Researcher: The surface this binder covers spans several helices of a Salinicola DUF2383 domain-containing protein, mixing hydrophobic patches with charged side chains.

The target sequence is: MTIEDYEFIIEELQKVIDDAKALVAKFEAENADQSMPAEYHKVHALYQRAVKSQKAYTHAMLDLVESEPSVLNQLCRESSPIEKSRQPSMD

The starting minibinder, 86 residues long, is: MSKKEKRLKKRLKKRLDKLDKEYENIYKIPPEEAELLGGEPLSPEFVTKVLRKRWNKIKKDYKNGKIPKEVFEEFYEIYKEPLGLD

Modeller: Every structure here is a computed model of the two proteins together, and every outcome is a prediction, not a measurement. Each variant is compared with the parent sequence, the best binder so far.

Researcher: Would mutating the binder's aspartate 20 to threonine, isoleucine 26 to valine, leucine 51 to phenylalanine and glutamate 81 to aspartate disrupt binding?

Modeller: No, predicted binding looks undisturbed. Thr20 replaces a salt bridge to target Lys55 with a hydrogen bond. The smaller Val26 keeps target Tyr47 but loses Val24 and His44, while Phe51 additionally reaches target Val43. Gains and losses may cancel, and the parent sequence stays.

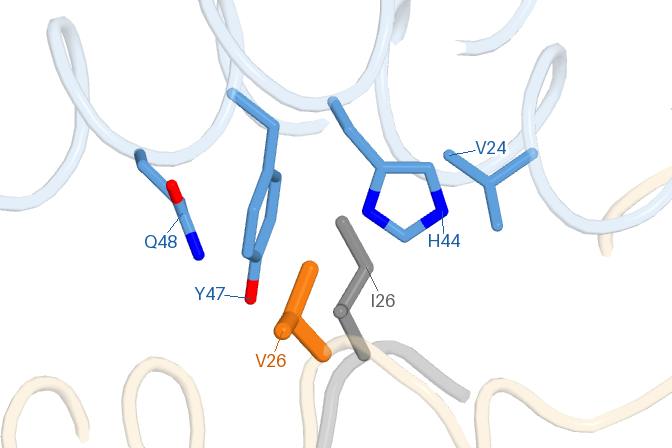
Isoleucine 26 to valine, with the old side chain gray, the new one orange, and target Val24, His44 and Tyr47 blue. Here and below, any dashes link polar atoms that lie close in one sampled model; the discussion ignores those that don't recur across predictions.

Researcher: Does leucine 42 to lysine, with glutamate 81 to alanine, favour binding or disfavour it?

Modeller: It strongly disfavours predicted binding. Leu42 rests against target Lys26, Phe27 and Met36 and makes a backbone hydrogen bond to Glu30; lysine holds none of these. Binder Glu81 had little contact to lose, so putting charge on this hydrophobic patch is the likelier cause.

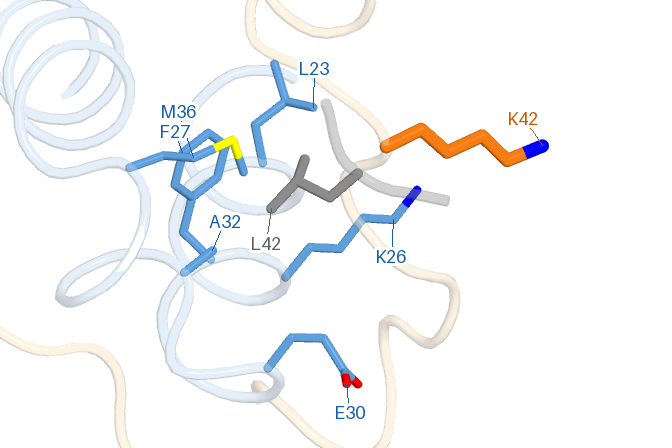
Leucine 42 to lysine, beside target Lys26, Phe27, Glu30 and Met36.

Researcher: Categorise leucine 36 to arginine with leucine 42 to isoleucine: affinity-enhancing, affinity-reducing or affinity-neutral.

Modeller: Affinity-enhancing in the prediction, so this becomes the parent sequence. Leu36 had no stable contact, whereas Arg36 lies against target Asp18 and hydrogen-bonds to its backbone. Ile42 stays hydrophobic and retains target Lys26, Phe27 and Glu30, though not Met36. Either mutation could supply the gain.

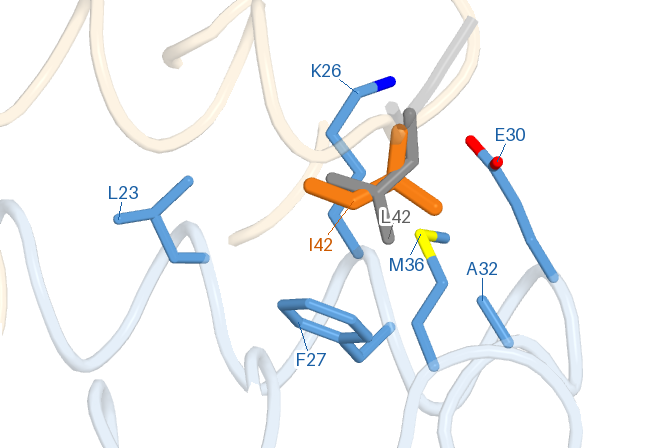
Leucine 42 to isoleucine, beside target Lys26, Phe27, Glu30 and Met36.

Researcher: Tell me whether the variant with glutamate 5 to serine and lysine 9 to arginine gains or loses affinity.

Modeller: Neither; predicted affinity is about the same. Arg9 preserves lysine's positive charge, its salt bridge to target Glu66 and its packing against Leu62. Ser5 gives up target Pro69, apparently at little cost. Neither mutation is kept.

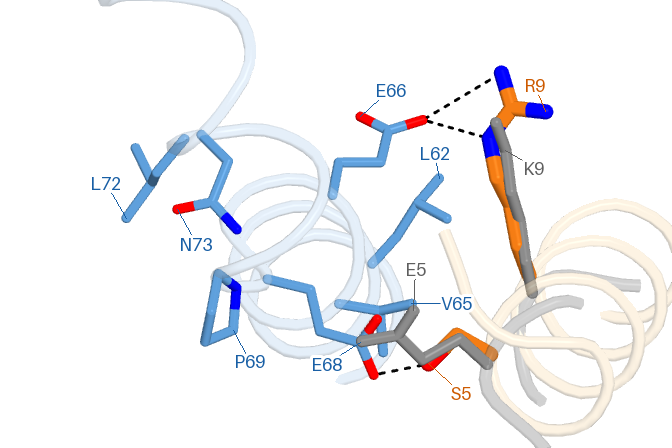
Lysine 9 to arginine and glutamate 5 to serine, with target Leu62, Glu66 and Pro69.

Researcher: How do methionine 1 to glutamine, lysine 4 to leucine, phenylalanine 46 to leucine and glutamate 74 to aspartate change affinity?

Modeller: They probably raise it, by a large predicted margin, and all four enter the parent sequence. The shorter Asp74 exchanges target Arg49 and Ser53 for a hydrogen bond to Tyr57. Gln1 and Leu4 only graze the target, and Leu46 keeps target Lys26 but loses Leu23. Elsewhere, binder Glu22 gains packing against target Tyr47, and binder Ile26 a backbone hydrogen bond to target His44. No single mutation can take the credit.

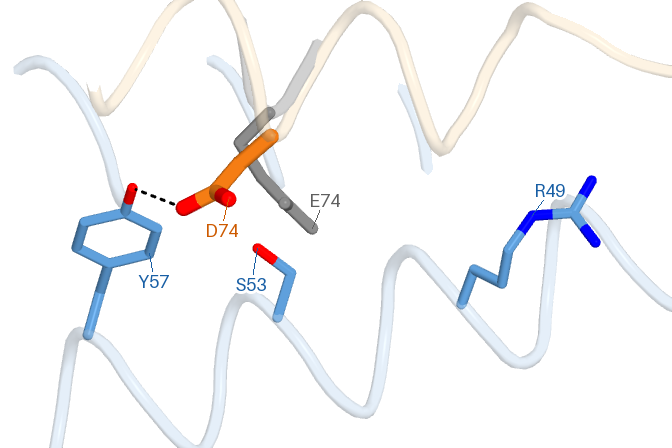
Glutamate 74 to aspartate, with target Arg49, Ser53 and Tyr57.

Researcher: Is the variant with leucine 8 to alanine, proline 30 to asparagine, leucine 46 to phenylalanine and glutamate 77 to lysine predicted to be the better binder?

Modeller: No, predicted worse. Ala8 seems too short to cover target Ile3, Met61 and Val65 as leucine did. Lys77 loses a backbone hydrogen bond to target Arg49 and brings a like charge near it. Either could contribute, even though Phe46 recovers target Leu23.

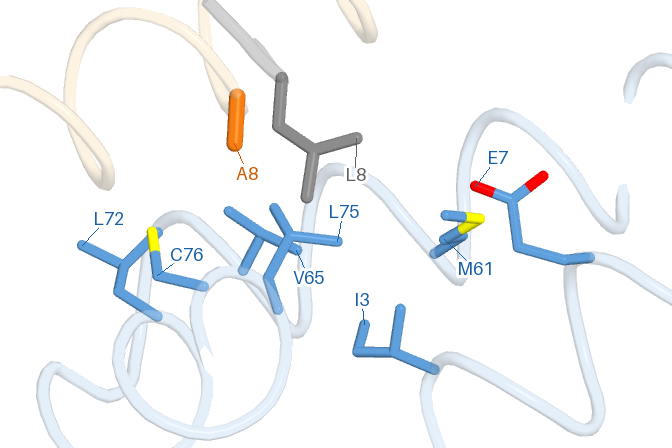
Leucine 8 to alanine, with target Ile3, Met61 and Val65.

Researcher: Would leucine 16 to tyrosine, isoleucine 42 to phenylalanine, aspartate 61 to isoleucine and lysine 66 to methionine disrupt binding?

Modeller: Yes, predicted binding is badly disrupted. Yet Tyr16 adds target Lys55, Phe42 adds target Ala32 and Met36, and Ile61 removes a like charge beside target Glu12. Position 42 does lose its backbone hydrogen bond to target Glu30, and binder Arg11 its salt bridge to target Glu7, but the contacts do not clearly explain so large a drop.

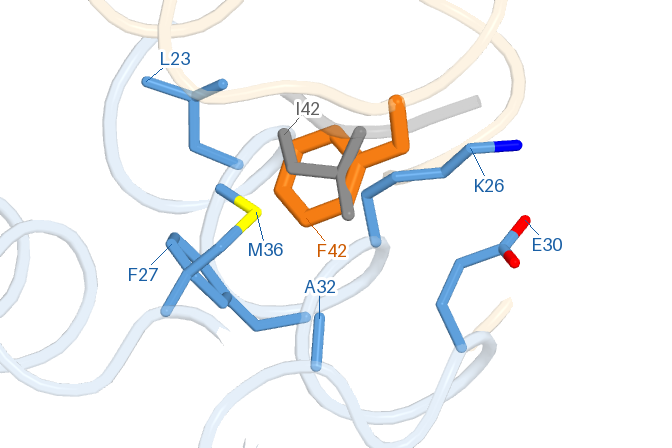
Isoleucine 42 to phenylalanine, with target Phe27, Glu30, Ala32 and Met36.

Researcher: Does isoleucine 26 to glutamate, with glutamate 33 to aspartate, favour binding or disfavour it?

Modeller: Neither, it seems from the prediction. Asp33, shorter but still acidic, preserves the salt bridge to target Lys21. Glu26 lets go of target His44, Tyr47 and Gln48, while the binder's first helix gains packing that may compensate. The parent sequence stays.

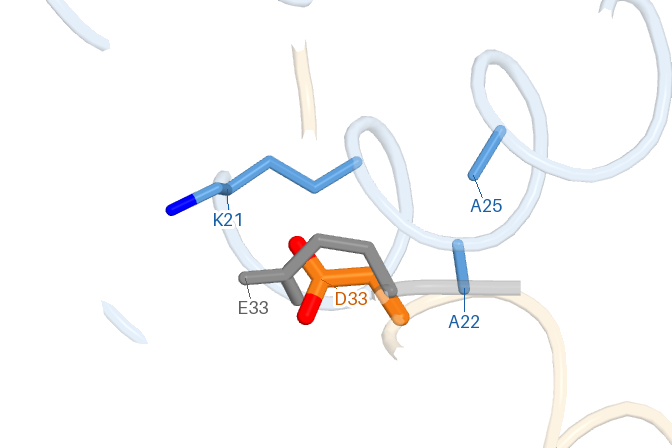
Glutamate 33 to aspartate, with target Lys21, Ala22 and Ala25.

Researcher: Categorise the effect on affinity of isoleucine 29 to leucine, glutamate 33 to lysine, isoleucine 42 to phenylalanine and arginine 54 to alanine.

Modeller: Strongly affinity-reducing, as modelled. Two salt bridges disappear: binder Glu33 to target Lys21, and binder Arg54 to target Asp19. Leu29 keeps target Val24 but loses Lys21, Ala25 and Tyr47. Lost charge pairing is a plausible cause, though it is not isolated here.

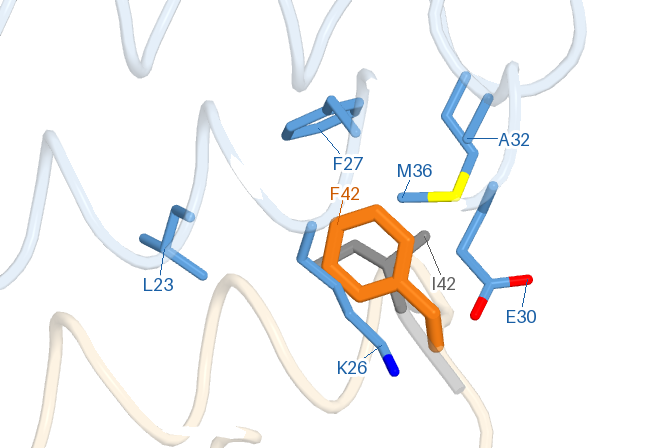
Isoleucine 42 to phenylalanine, beside target Lys26, Phe27 and Met36.

Researcher: Tell me whether the variant with leucine 8 to methionine, isoleucine 26 to histidine, isoleucine 58 to phenylalanine and asparagine 64 to valine gains or loses affinity.

Modeller: Neither; computed affinity is essentially unchanged, and nothing carries forward. Met8 covers target Ile3, Met61 and Val65, suggesting that another long hydrophobic side chain can replace leucine. His26 loses isoleucine's contacts, and neither Phe58 nor Val64 steadily engages the target.

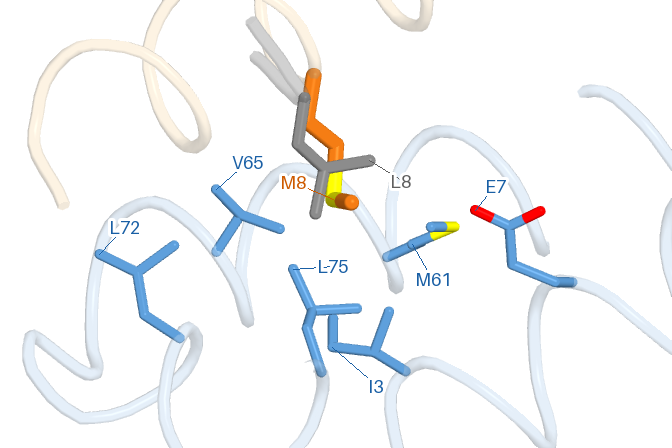
Leucine 8 to methionine, with target Ile3, Met61 and Val65.

Researcher: How do glutamine 1 to methionine and isoleucine 26 to asparagine change affinity?

Modeller: They probably leave it unchanged, by the prediction, so the parent sequence stands. Gln1 only brushed the target, leaving Met1 little to lose. Asn26 releases target His44, Tyr47 and Gln48, again suggesting that those contacts are dispensable or can be offset.

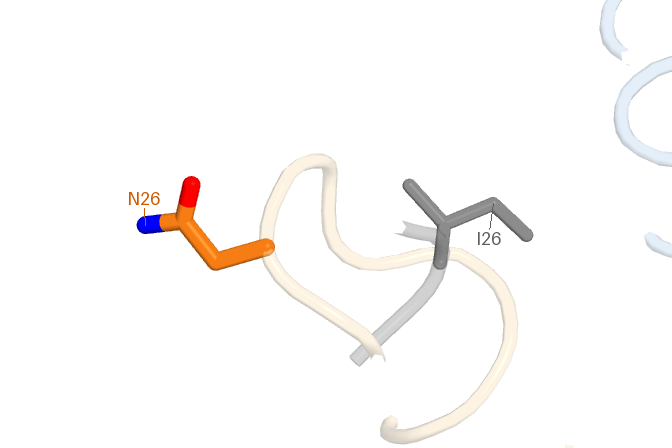
Isoleucine 26 to asparagine, with the old binder overlaid on the new pose and no target residue near enough to draw.

Researcher: Is the variant with arginine 36 to glycine and isoleucine 42 to phenylalanine predicted to bind better?

Modeller: No, predicted comparable, and it is not adopted. Gly36 loses the salt bridge that arginine makes to target Asp18 in the parent sequence. Phe42 adds target Ala32 and Met36, this time keeping the backbone hydrogen bond to Glu30. These effects may balance, and phenylalanine alone seems unlikely to explain the earlier large drops.

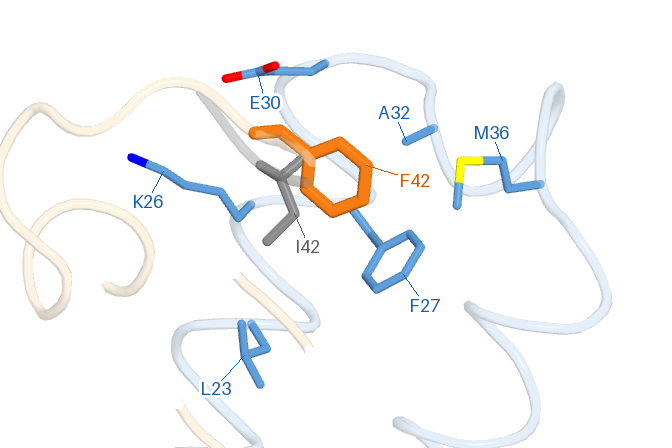
Isoleucine 42 to phenylalanine, near target Glu30, Ala32 and Met36.

Researcher: Would leucine 12 to aspartate and glutamate 22 to glutamine disrupt binding?

Modeller: Yes, modelled binding weakens. Leu12 sits against target Met61 and Leu62, a greasy surface poorly suited to a carboxylate, and Asp12 makes no lasting contact. Neutral Gln22 exchanges the salt bridge to target Lys21 and the contacts with Tyr47 for a hydrogen bond to Gln54. Both mutations may contribute.

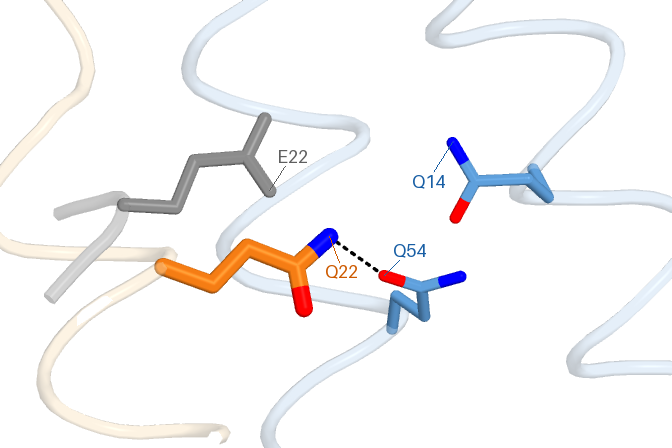
Glutamate 22 to glutamine, with target Gln14 and Gln54 and the old binder overlaid on the new pose.

Researcher: Does proline 44 to asparagine, with glutamate 81 to glutamine, favour binding or disfavour it?

Modeller: Neither, as far as the prediction shows. Asn44 only skims target Met36 and Glu39, where proline was packed. Gln81 keeps target Lys42 but loses the salt bridge to Arg49. Those interactions appear nonessential, and the parent sequence stays.

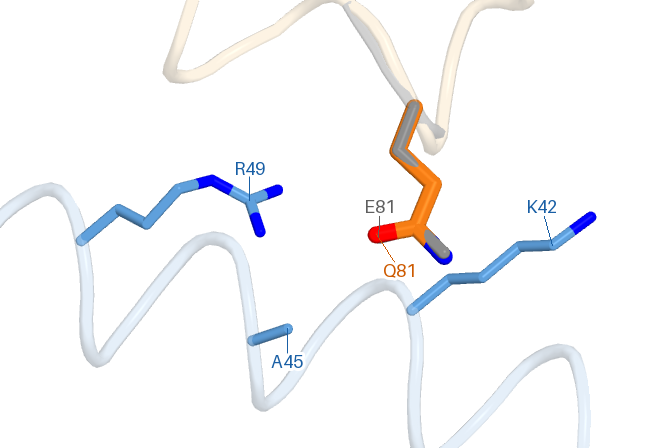
Glutamate 81 to glutamine, with target Lys42, Ala45 and Arg49.

Researcher: Categorise leucine 12 to arginine with lysine 13 to arginine: enhancing, reducing or neutral.

Modeller: Affinity-reducing in the model. Arg12 forms a salt bridge to target Glu7, and Arg13 another to target Glu66, but position 12 leaves target Met61 and Leu62. Variants with either charge there fare worse, suggesting that its hydrophobic packing is worth more than these new ion pairs.

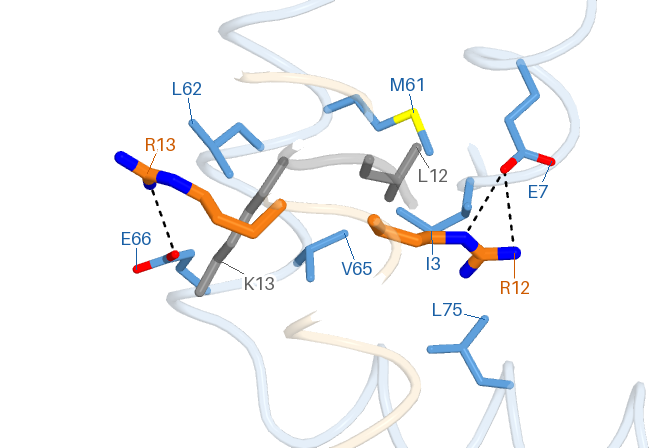
Leucine 12 to arginine and lysine 13 to arginine, with target Glu7, Met61, Leu62 and Glu66 and the old binder overlaid on the new pose.

Researcher: Tell me whether the variant with glutamate 5 to leucine, isoleucine 29 to glutamate, isoleucine 42 to tyrosine and leucine 51 to histidine gains or loses affinity.

Modeller: It loses a great deal of predicted affinity. The more polar His51 loses target Leu23, and Tyr42 leaves target Lys26 while reaching Ala32 and Met36. Glu29 puts charge against target Val24 and loses Tyr47. Leu5 adds target Leu75, but polar groups at three hydrophobic positions plausibly outweigh that.

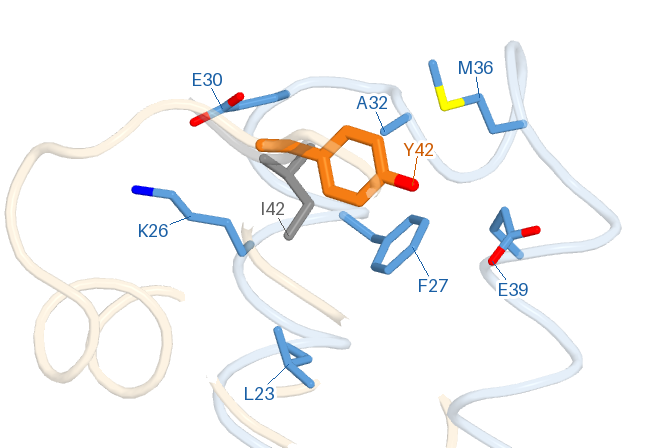
Isoleucine 42 to tyrosine, with target Lys26, Phe27, Ala32 and Met36.

Researcher: How do glutamine 1 to phenylalanine and isoleucine 26 to valine change affinity?

Modeller: They probably lower it, according to the prediction. Phe1 settles against target Leu72, while Val26 loses target His44, Tyr47 and Gln48. Other variants shed those same contacts without penalty, and an earlier one tolerated valine, so the contacts leave this result unexplained.

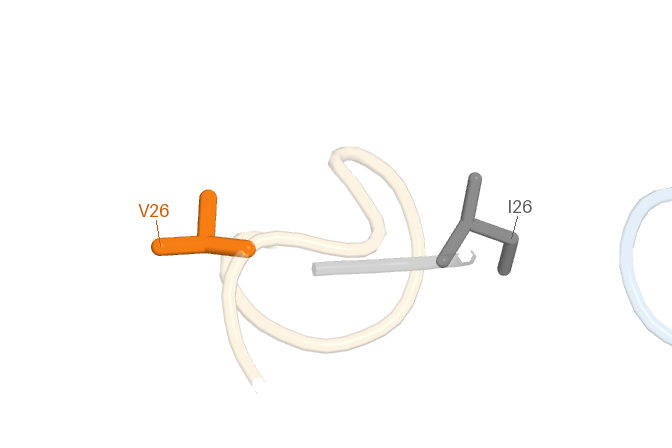
Isoleucine 26 to valine, with the old binder overlaid on the new pose and no target residue near enough to draw.

Researcher: Which design is best overall?

Modeller: The one carrying methionine 1 to glutamine, lysine 4 to leucine, leucine 36 to arginine, leucine 42 to isoleucine, phenylalanine 46 to leucine and glutamate 74 to aspartate. It is predicted to bind far better than the start, with a confidently modelled interface.

Its sequence is: QSKLEKRLKKRLKKRLDKLDKEYENIYKIPPEEAERLGGEPISPELVTKVLRKRWNKIKKDYKNGKIPKEVFEDFYEIYKEPLGLD

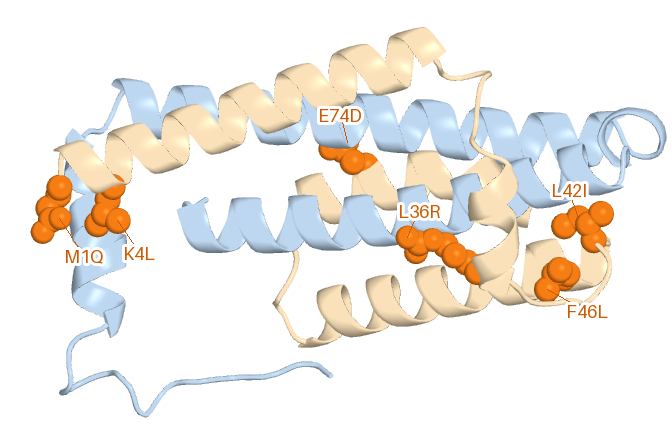
The final complex, with the target pale blue, the binder pale orange and side chains that differ from the start as orange spheres.

Researcher: What does this target want from a binder?

Modeller: The predictions favour hydrophobic anchors: leucine or methionine at binder position 8 and leucine at 12, on the patch around target Met61; isoleucine at 29, against target Val24; isoleucine or a similar nonpolar residue at 42, beside target Phe27; and leucine or phenylalanine at 51, against target Leu23 and Leu46.

Around these, they favour complementary charges, with acids at binder positions 22 and 33 for target Lys21, and arginine at 54 for target Asp19. Binder Arg36, Leu46 and Asp74 belong to the improved combinations, though their individual worth is unresolved. Binder positions 26, 44 and 81 look more forgiving.

The predictions argue against charge at binder positions 12 or 42, a very small residue at 8, polar residues at 29 or 51, and breaking the salt bridges to target Lys21 and Asp19. Each preference is an inference, because every variant combines mutations.